Mutational analysis of a minibinder designed against an acetyltransferase

The target was an acetyltransferase from Bacilli, or possibly one domain of it.

Target sequence: MDYVINNLLPSHEALQELYLSVGWHIYVARNKNMQLLLKNAYTYVTAWHDEQLIGLCRVISDGLTIAYIQDILIRPEFQNKGLGSHLIKDISQQLEGMRQIVLITDATSETIAFYKANQLKVLDE

Starting minibinder sequence: SLDERLLRAQRERFAALRAAARARGESLIVTDRLRDDDDGRPVLDIEFFVGDRTRKLTIPAADFLDDESGRAAMAEILPWVRQ

This is the structural model for those sequences.
Amino acid sequence: MDYVINNLLPSHEALQELYLSVGWHIYVARNKNMQLLLKNAYTYVTAWHDEQLIGLCRVISDGLTIAYIQDILIRPEFQNKGLGSHLIKDISQQLEGMRQIVLITDATSETIAFYKANQLKVLDE
Amino acid sequence: SLDERLLRAQRERFAALRAAARARGESLIVTDRLRDDDDGRPVLDIEFFVGDRTRKLTIPAADFLDDESGRAAMAEILPWVRQ
Repeated sequence: MDYVINNLLPSHEALQELYLSVGWHIYVARNKNMQLLLKNAYTYVTAWHDEQLIGLCRVISDGLTIAYIQDILIRPEFQNKGLGSHLIKDISQQLEGMRQIVLITDATSETIAFYKANQLKVLDE
Repeated sequence: SLDERLLRAQRERFAALRAAARARGESLIVTDRLRDDDDGRPVLDIEFFVGDRTRKLTIPAADFLDDESGRAAMAEILPWVRQ
């Protein structure tokens, strides 16, 4: 499967569509400008197939000691194809030097093993 | 915005590379990062993945957006995809 991972800012509409695709309706209802979720993040990465936003990962951090990987979203039709691991790998490289990286996710066993190898603490639910 | 223009351009810019990778039975995966260089000019750091092979390219965002320069840069990558 072809995709592009970058740090380009999606439109508000593209973000709405992604969050709705994974059932996160409350984020859409609460936020009149969803771009602020990314603009106010410490860092983020986005994934694209053609011009369609198919995934993202965003991080909240002080930039020094701890980072929270807050959202990992992948459109259902693009799940289980290695994209999630690629997003986390990109984010982990950007977070080198943090003393603690915390993630809350419904990760697969493969993804959990990757997180633990990179000193991430995995919190289910 | 610059991000919107880059997003629209990348579909066309990578199209021949994607087709060439698929002709080999491979997928094209790209990572790119928009940053400012030391002079404050926007540049893209691009990394292409085809199978286990990688190739890097740094290109000014303006050159990536310009049809002539952007297509020429992709033409330089295309032989590597076909290897």

All structures, and all gains, losses and neutral effects described here, were computed rather than measured.

When p.Leu28Phe was introduced into the binder's first strand, the predicted complex was weaker. Leu28 had formed backbone hydrogen bonds with target Asp2 and Tyr3, whereas phenylalanine only rested against Asp2. Neighboring binder Ser27 also lost its hold on target Met1, suggesting that the end of the paired strands had loosened.

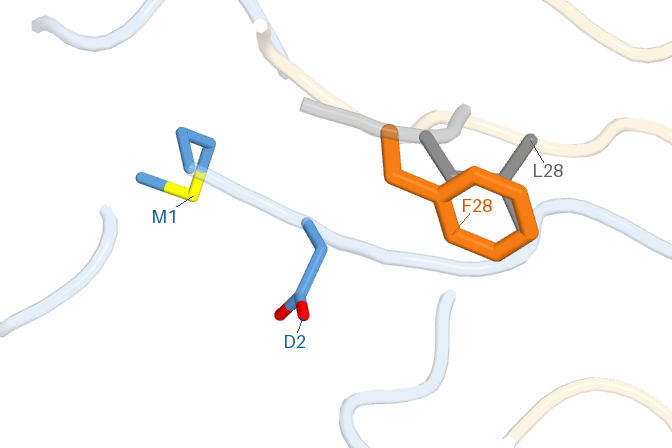
Binder p.Leu28Phe near target Met1 and Asp2, with the old side chain gray, the new one orange and target residues blue. Throughout, dashed lines are the polar contacts of just the one model drawn; the description keeps to bonds found in a majority of the models.

For p.Phe14Arg/p.Leu28Tyr, predicted binding was flat, and the parent was kept. Arginine in the first helix largely gave up the packing of Phe14 on target Val4. Tyr28, however, paired its backbone with target Met1 and Tyr3, and binder Arg18 gained a salt bridge to target Asp2, possibly offsetting this and other losses.

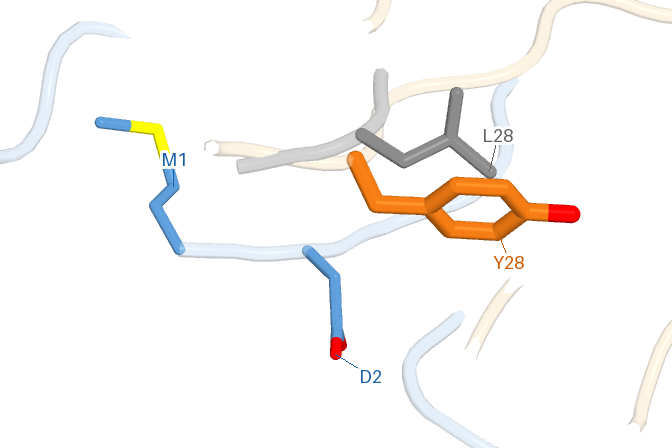
Binder p.Leu28Tyr near target Met1 and Asp2.

The computed effect of p.Ser27Pro/p.Leu28Val/p.Ile29Asp/p.Arg33Ile on binding was negative. Positions 27 and 28 lost steady contact with the target, and position 29 shifted from target Asp2 and Tyr3 to His86. Ile33 lay against target Asn6 and Asn7 but could not replace the arginine's salt bridge to Asp90. Binder Val30 also lost a backbone bond, consistent with frayed strand pairing.

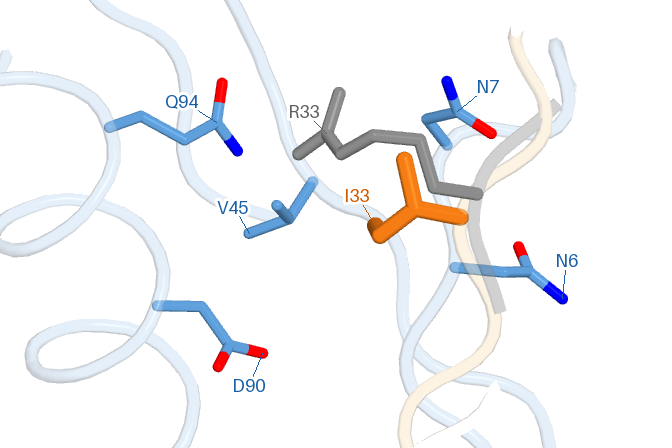
Binder p.Arg33Ile near target Asn6, Asn7 and Asp90.

The mutation p.Asp3Glu was predicted to be unfavorable for binding. Both residues, early in the first helix, packed against target Leu8, but only aspartate hydrogen-bonded to the backbone of target Leu9. The extra methylene probably moved the carboxylate out of position.

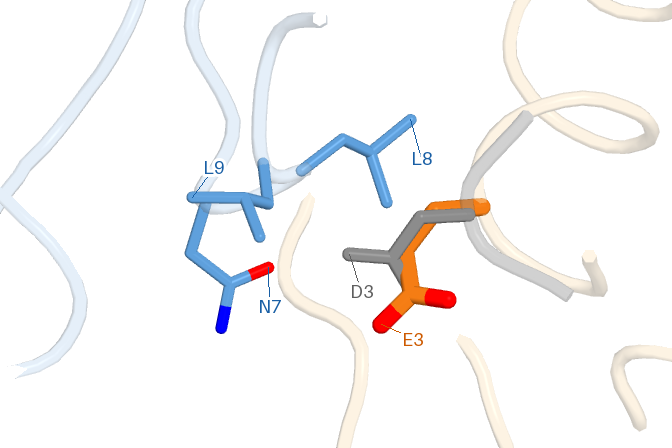
Binder p.Asp3Glu near target Leu8 and Leu9.

With p.Leu7Ala/p.Thr31Val, the modelled complex was much weaker, and no reliable binding arrangement emerged. Helical Leu7 had packed against target Leu8 and Trp48, while Thr31 in the strand only grazed target Ile5 and His86. Loss of the leucine's hydrophobic bulk was a plausible cause, although it was not tested alone.

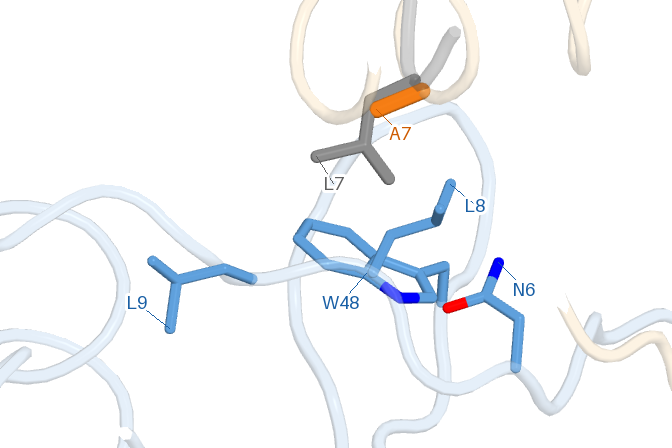
Binder p.Leu7Ala near target Leu8 and Trp48.

Predicted binding for p.Leu28Asp/p.Arg33Ser was sharply down, and the binder could not be placed with confidence. Serine removed the charge that had paired with target Asp90, while aspartate introduced a negative charge at a position that had lain beside target Asp2. Either could have contributed.

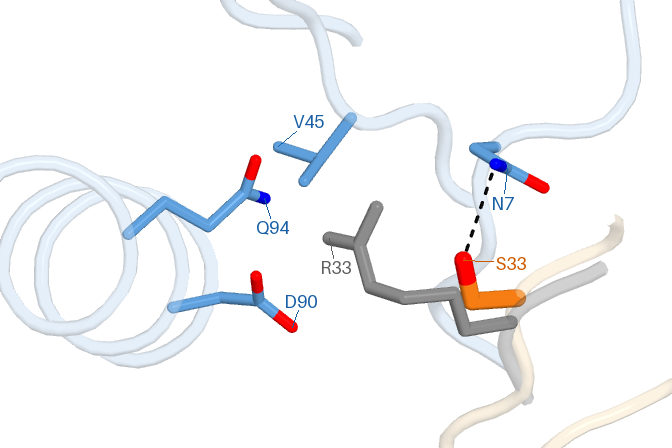
Binder p.Arg33Ser near target Asn7 and Asp90.

The effect of p.Leu7Val/p.Arg8Ser on predicted binding was neutral, leaving the parent in place. Valine preserved the packing on target Leu8 and Trp48 and added contact with Glu51, so a smaller branched hydrocarbon appeared adequate. Binder position 8 only brushed target Glu51, before and after.

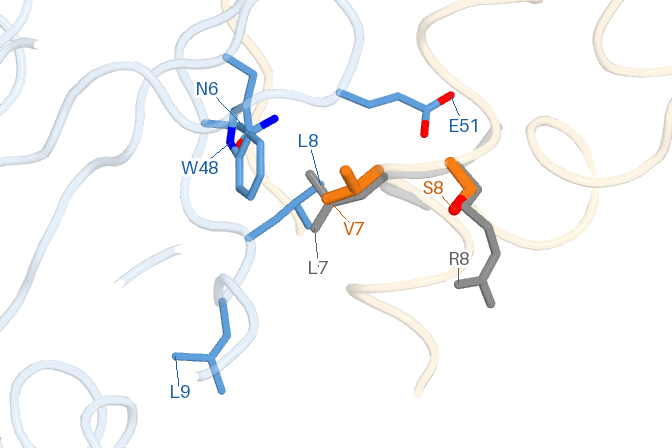
Binder p.Leu7Val/p.Arg8Ser near target Leu8, Trp48 and Glu51.

The pair p.Leu7Glu/p.Thr31Phe was strongly unfavorable for computed binding. Glu7 still met target Trp48 but lost Leu8, and its charge was probably ill suited to this hydrophobic patch. Phe31 reached target Ile5, His86 and Asp90, but whether the added bulk helped or hurt was unresolved.

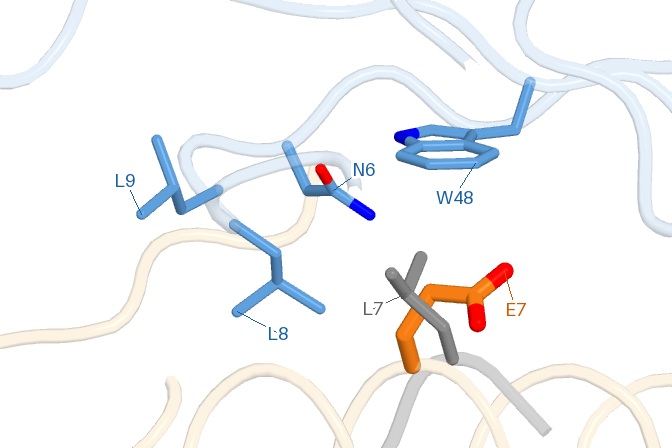
Binder p.Leu7Glu near target Leu8 and Trp48.

When p.Leu34Ile was introduced, the predicted complex was weaker. This strand position kept its backbone hydrogen bond to target Asn7 but no longer packed on target Leu8. Because the two residues are isomers, side-chain shape evidently mattered here.

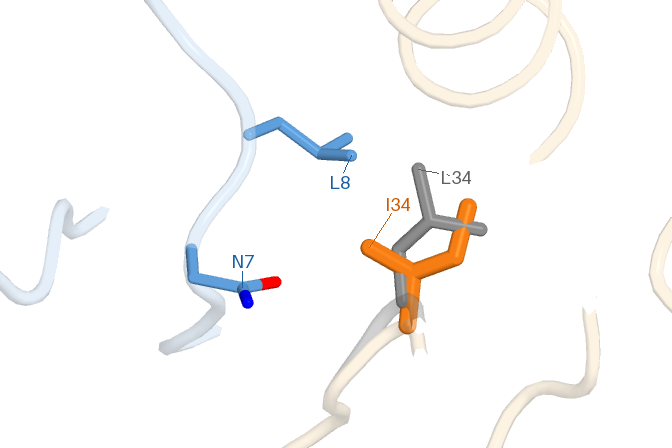
Binder p.Leu34Ile near target Asn7 and Leu8.

For p.Gln10Lys/p.Ser27Lys, predicted binding fell steeply, and no dependable model of the complex was obtained. Helical Gln10 had hydrogen-bonded to target Asn6, and Ser27, in the loop before the strand, to the backbone of target Met1. Long, charged lysines may have been unable to reproduce these bonds.

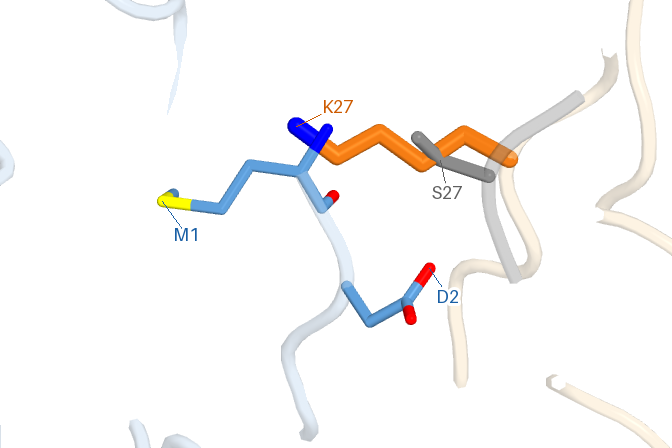
Binder p.Ser27Lys near target Met1 and Asp2, with the variant superimposed on the parent's pose.

The computed effect of p.Arg18Gln/p.Asp32Thr on binding was positive, and this variant became the parent. Gln18 packed on target Asp2 as arginine had. Thr32 kept the backbone pairing with target Ile5 but lost the aspartate's contact with Asn6. The contacts did not explain the gain, though threonine generally suits a strand better than aspartate.

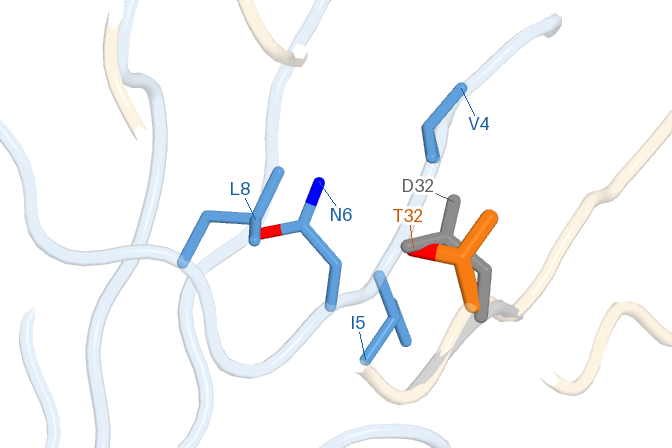
Binder p.Asp32Thr near target Val4, Ile5 and Asn6.

The mutation p.Thr32Val was favorable for predicted binding and was carried forward. Backbone pairing at this position extended from target Ile5 to include Asn7, and binder Leu28 regained its pairing with target Tyr3. Replacing a hydroxyl with a methyl group may have steadied the strand against the target's edge.

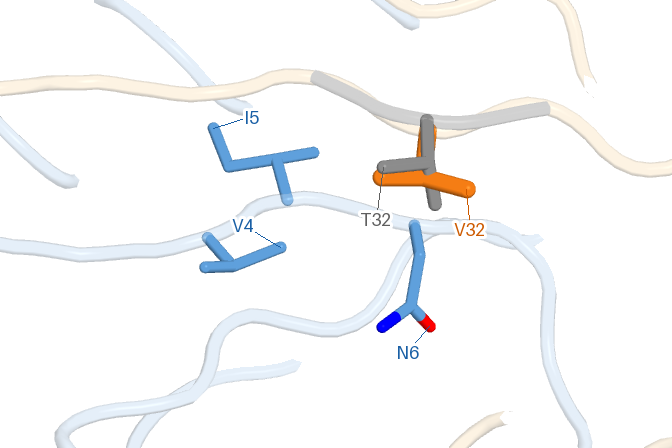
Binder p.Thr32Val near target Val4, Ile5 and Asn6.

With p.Leu6Glu, the modelled complex was about as tight as that of the parent, which was retained. Glutamate packed on target Leu8 as leucine had, suggesting a tolerant helix position. Among other shifts, binder Arg11 gained a salt bridge to target Asp50, while binder Val32 lost its bond to target Asn7.

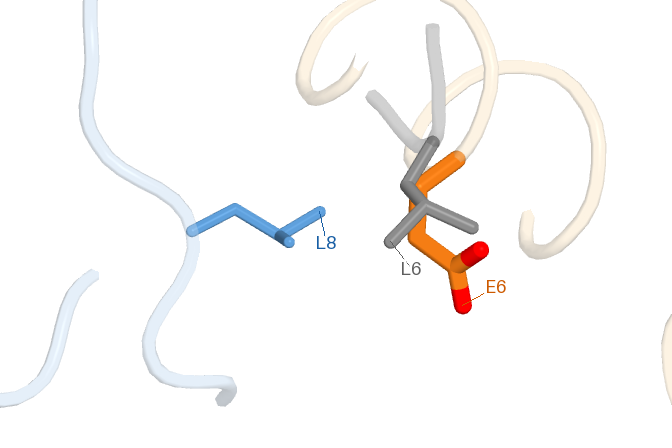
Binder p.Leu6Glu near target Leu8.

Predicted binding for p.Leu7Met was down. Methionine touched the same target residues as leucine, Leu8 and Trp48, so the contacts offered no explanation. A flexible, unbranched chain may have fitted this patch less well than leucine or valine.

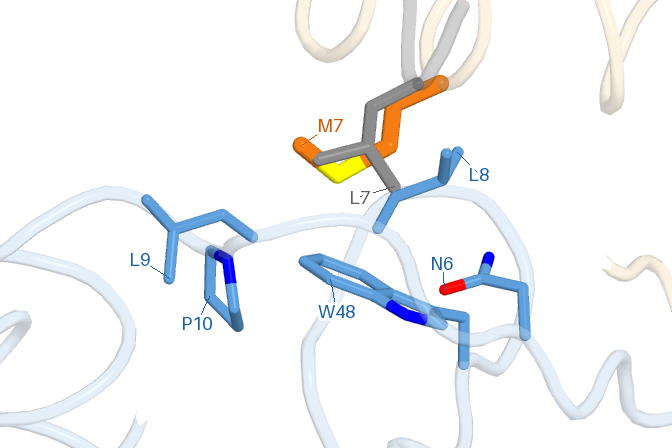
Binder p.Leu7Met near target Leu8 and Trp48.

The effect of p.Phe14Leu/p.Arg22Gly/p.Val30Met/p.Leu34Met on computed binding was strongly negative. Leu14 scarcely reached target Val4, Gly22 abolished the salt bridge to target Asp2, and Met34 lost steady contact with target Asn7 and Leu8. Met30 preserved the valine's backbone pairing and packing. Binder Asp3 and Val32 also lost hydrogen bonds, and no single mutation could be held responsible.

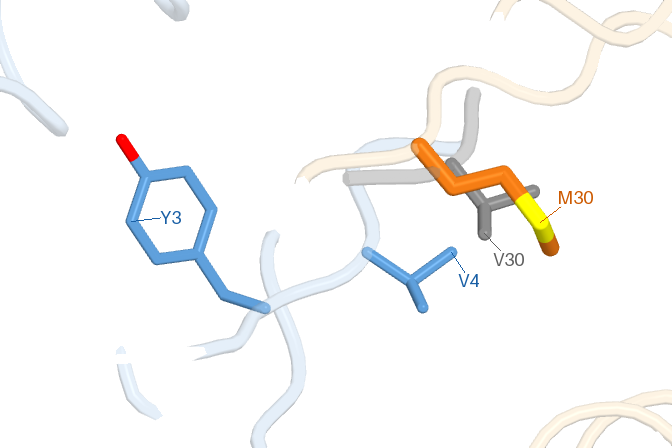
Binder p.Val30Met near target Tyr3 and Val4.

The combination p.Gln18Arg/p.Arg33Lys/p.Phe49Arg/p.Gly70Val was favorable for predicted binding and became the parent. Arg33 had by then been only skimming target Asn7 and Gln94, whereas lysine packed on Asn7 and restored the salt bridge to target Asp90. Position 18 still packed on target Asp2. Positions 49 and 70, in the second strand and third helix, made no steady target contact before or after. The salt bridge was a plausible source of the gain, but was not isolated.

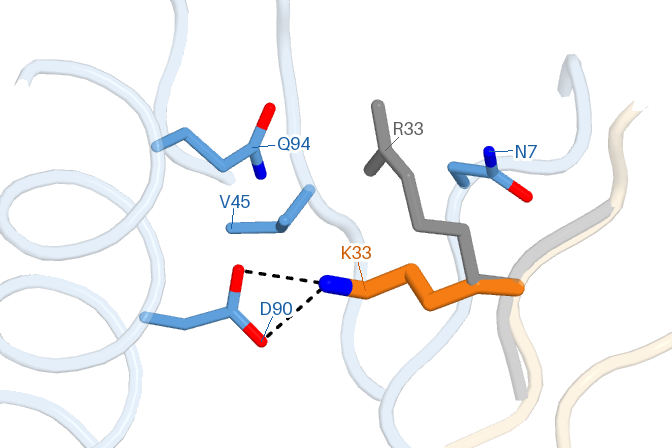
Binder p.Arg33Lys near target Asn7, Asp90 and Gln94.

When p.Leu28Val/p.Val30Ala was introduced, the predicted complex was essentially no different, and the parent was kept. Both smaller residues maintained their backbone bonds, Val28 to target Asp2 and Tyr3, and Ala30 to target Tyr3 and Ile5. Ala30 also still packed on target Val4. These positions appeared to contribute mainly through the backbone.

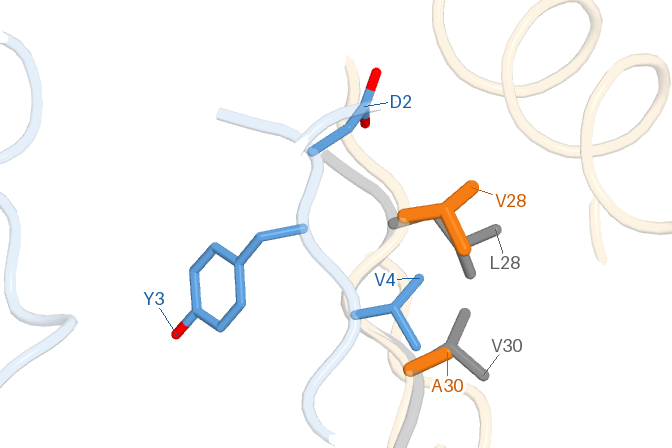
Binder p.Leu28Val/p.Val30Ala near target Asp2, Tyr3 and Val4.

The best design carried p.Asp32Val/p.Arg33Lys/p.Phe49Arg/p.Gly70Val, with position 18 back to its original arginine. Its interface was modelled with confidence, and its predicted binding was far better than that of the starting design.

Final sequence: SLDERLLRAQRERFAALRAAARARGESLIVTVKLRDDDDGRPVLDIEFRVGDRTRKLTIPAADFLDDESVRAAMAEILPWVRQ

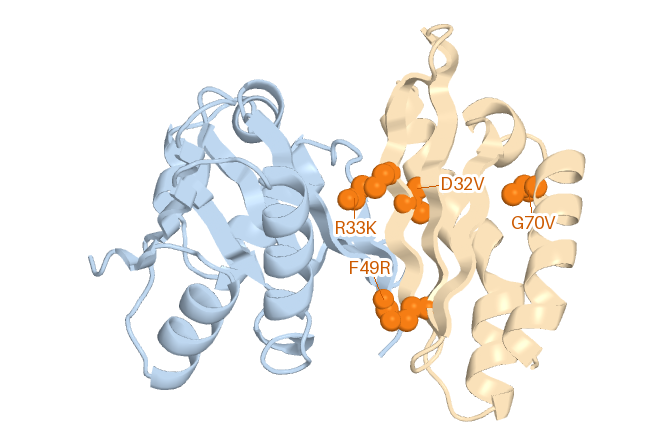
The final complex, with the target pale blue, the binder pale orange and side chains that differ from the start as orange spheres.

Overall, the predictions favored a binder strand, residues 28 to 34, hydrogen-bonded along target Asp2 to Asn7. Valine was the preferred residue tested at binder position 32, while positions 28 and 30 accepted smaller side chains when pairing survived. Lysine at 33 supplied a positive charge for target Asp90, and Leu34 reached target Leu8 where isoleucine did not.

On the binder's first helix, the predictions favored a branched hydrophobic residue at position 7 against target Leu8 and Trp48, and the short Asp3 side chain for the target Leu9 backbone. Positions 6 and 8 were tolerant. Binder Gln10, Arg22 and Ser27 provided polar links to target Asn6, Asp2 and Met1, respectively, and variants replacing them fared worse, although none was changed alone. The models argued against lengthening Asp3, placing methionine at 7 or phenylalanine at 28, and combinations that frayed the strand pairing or put alanine or a charge against the hydrophobic patch.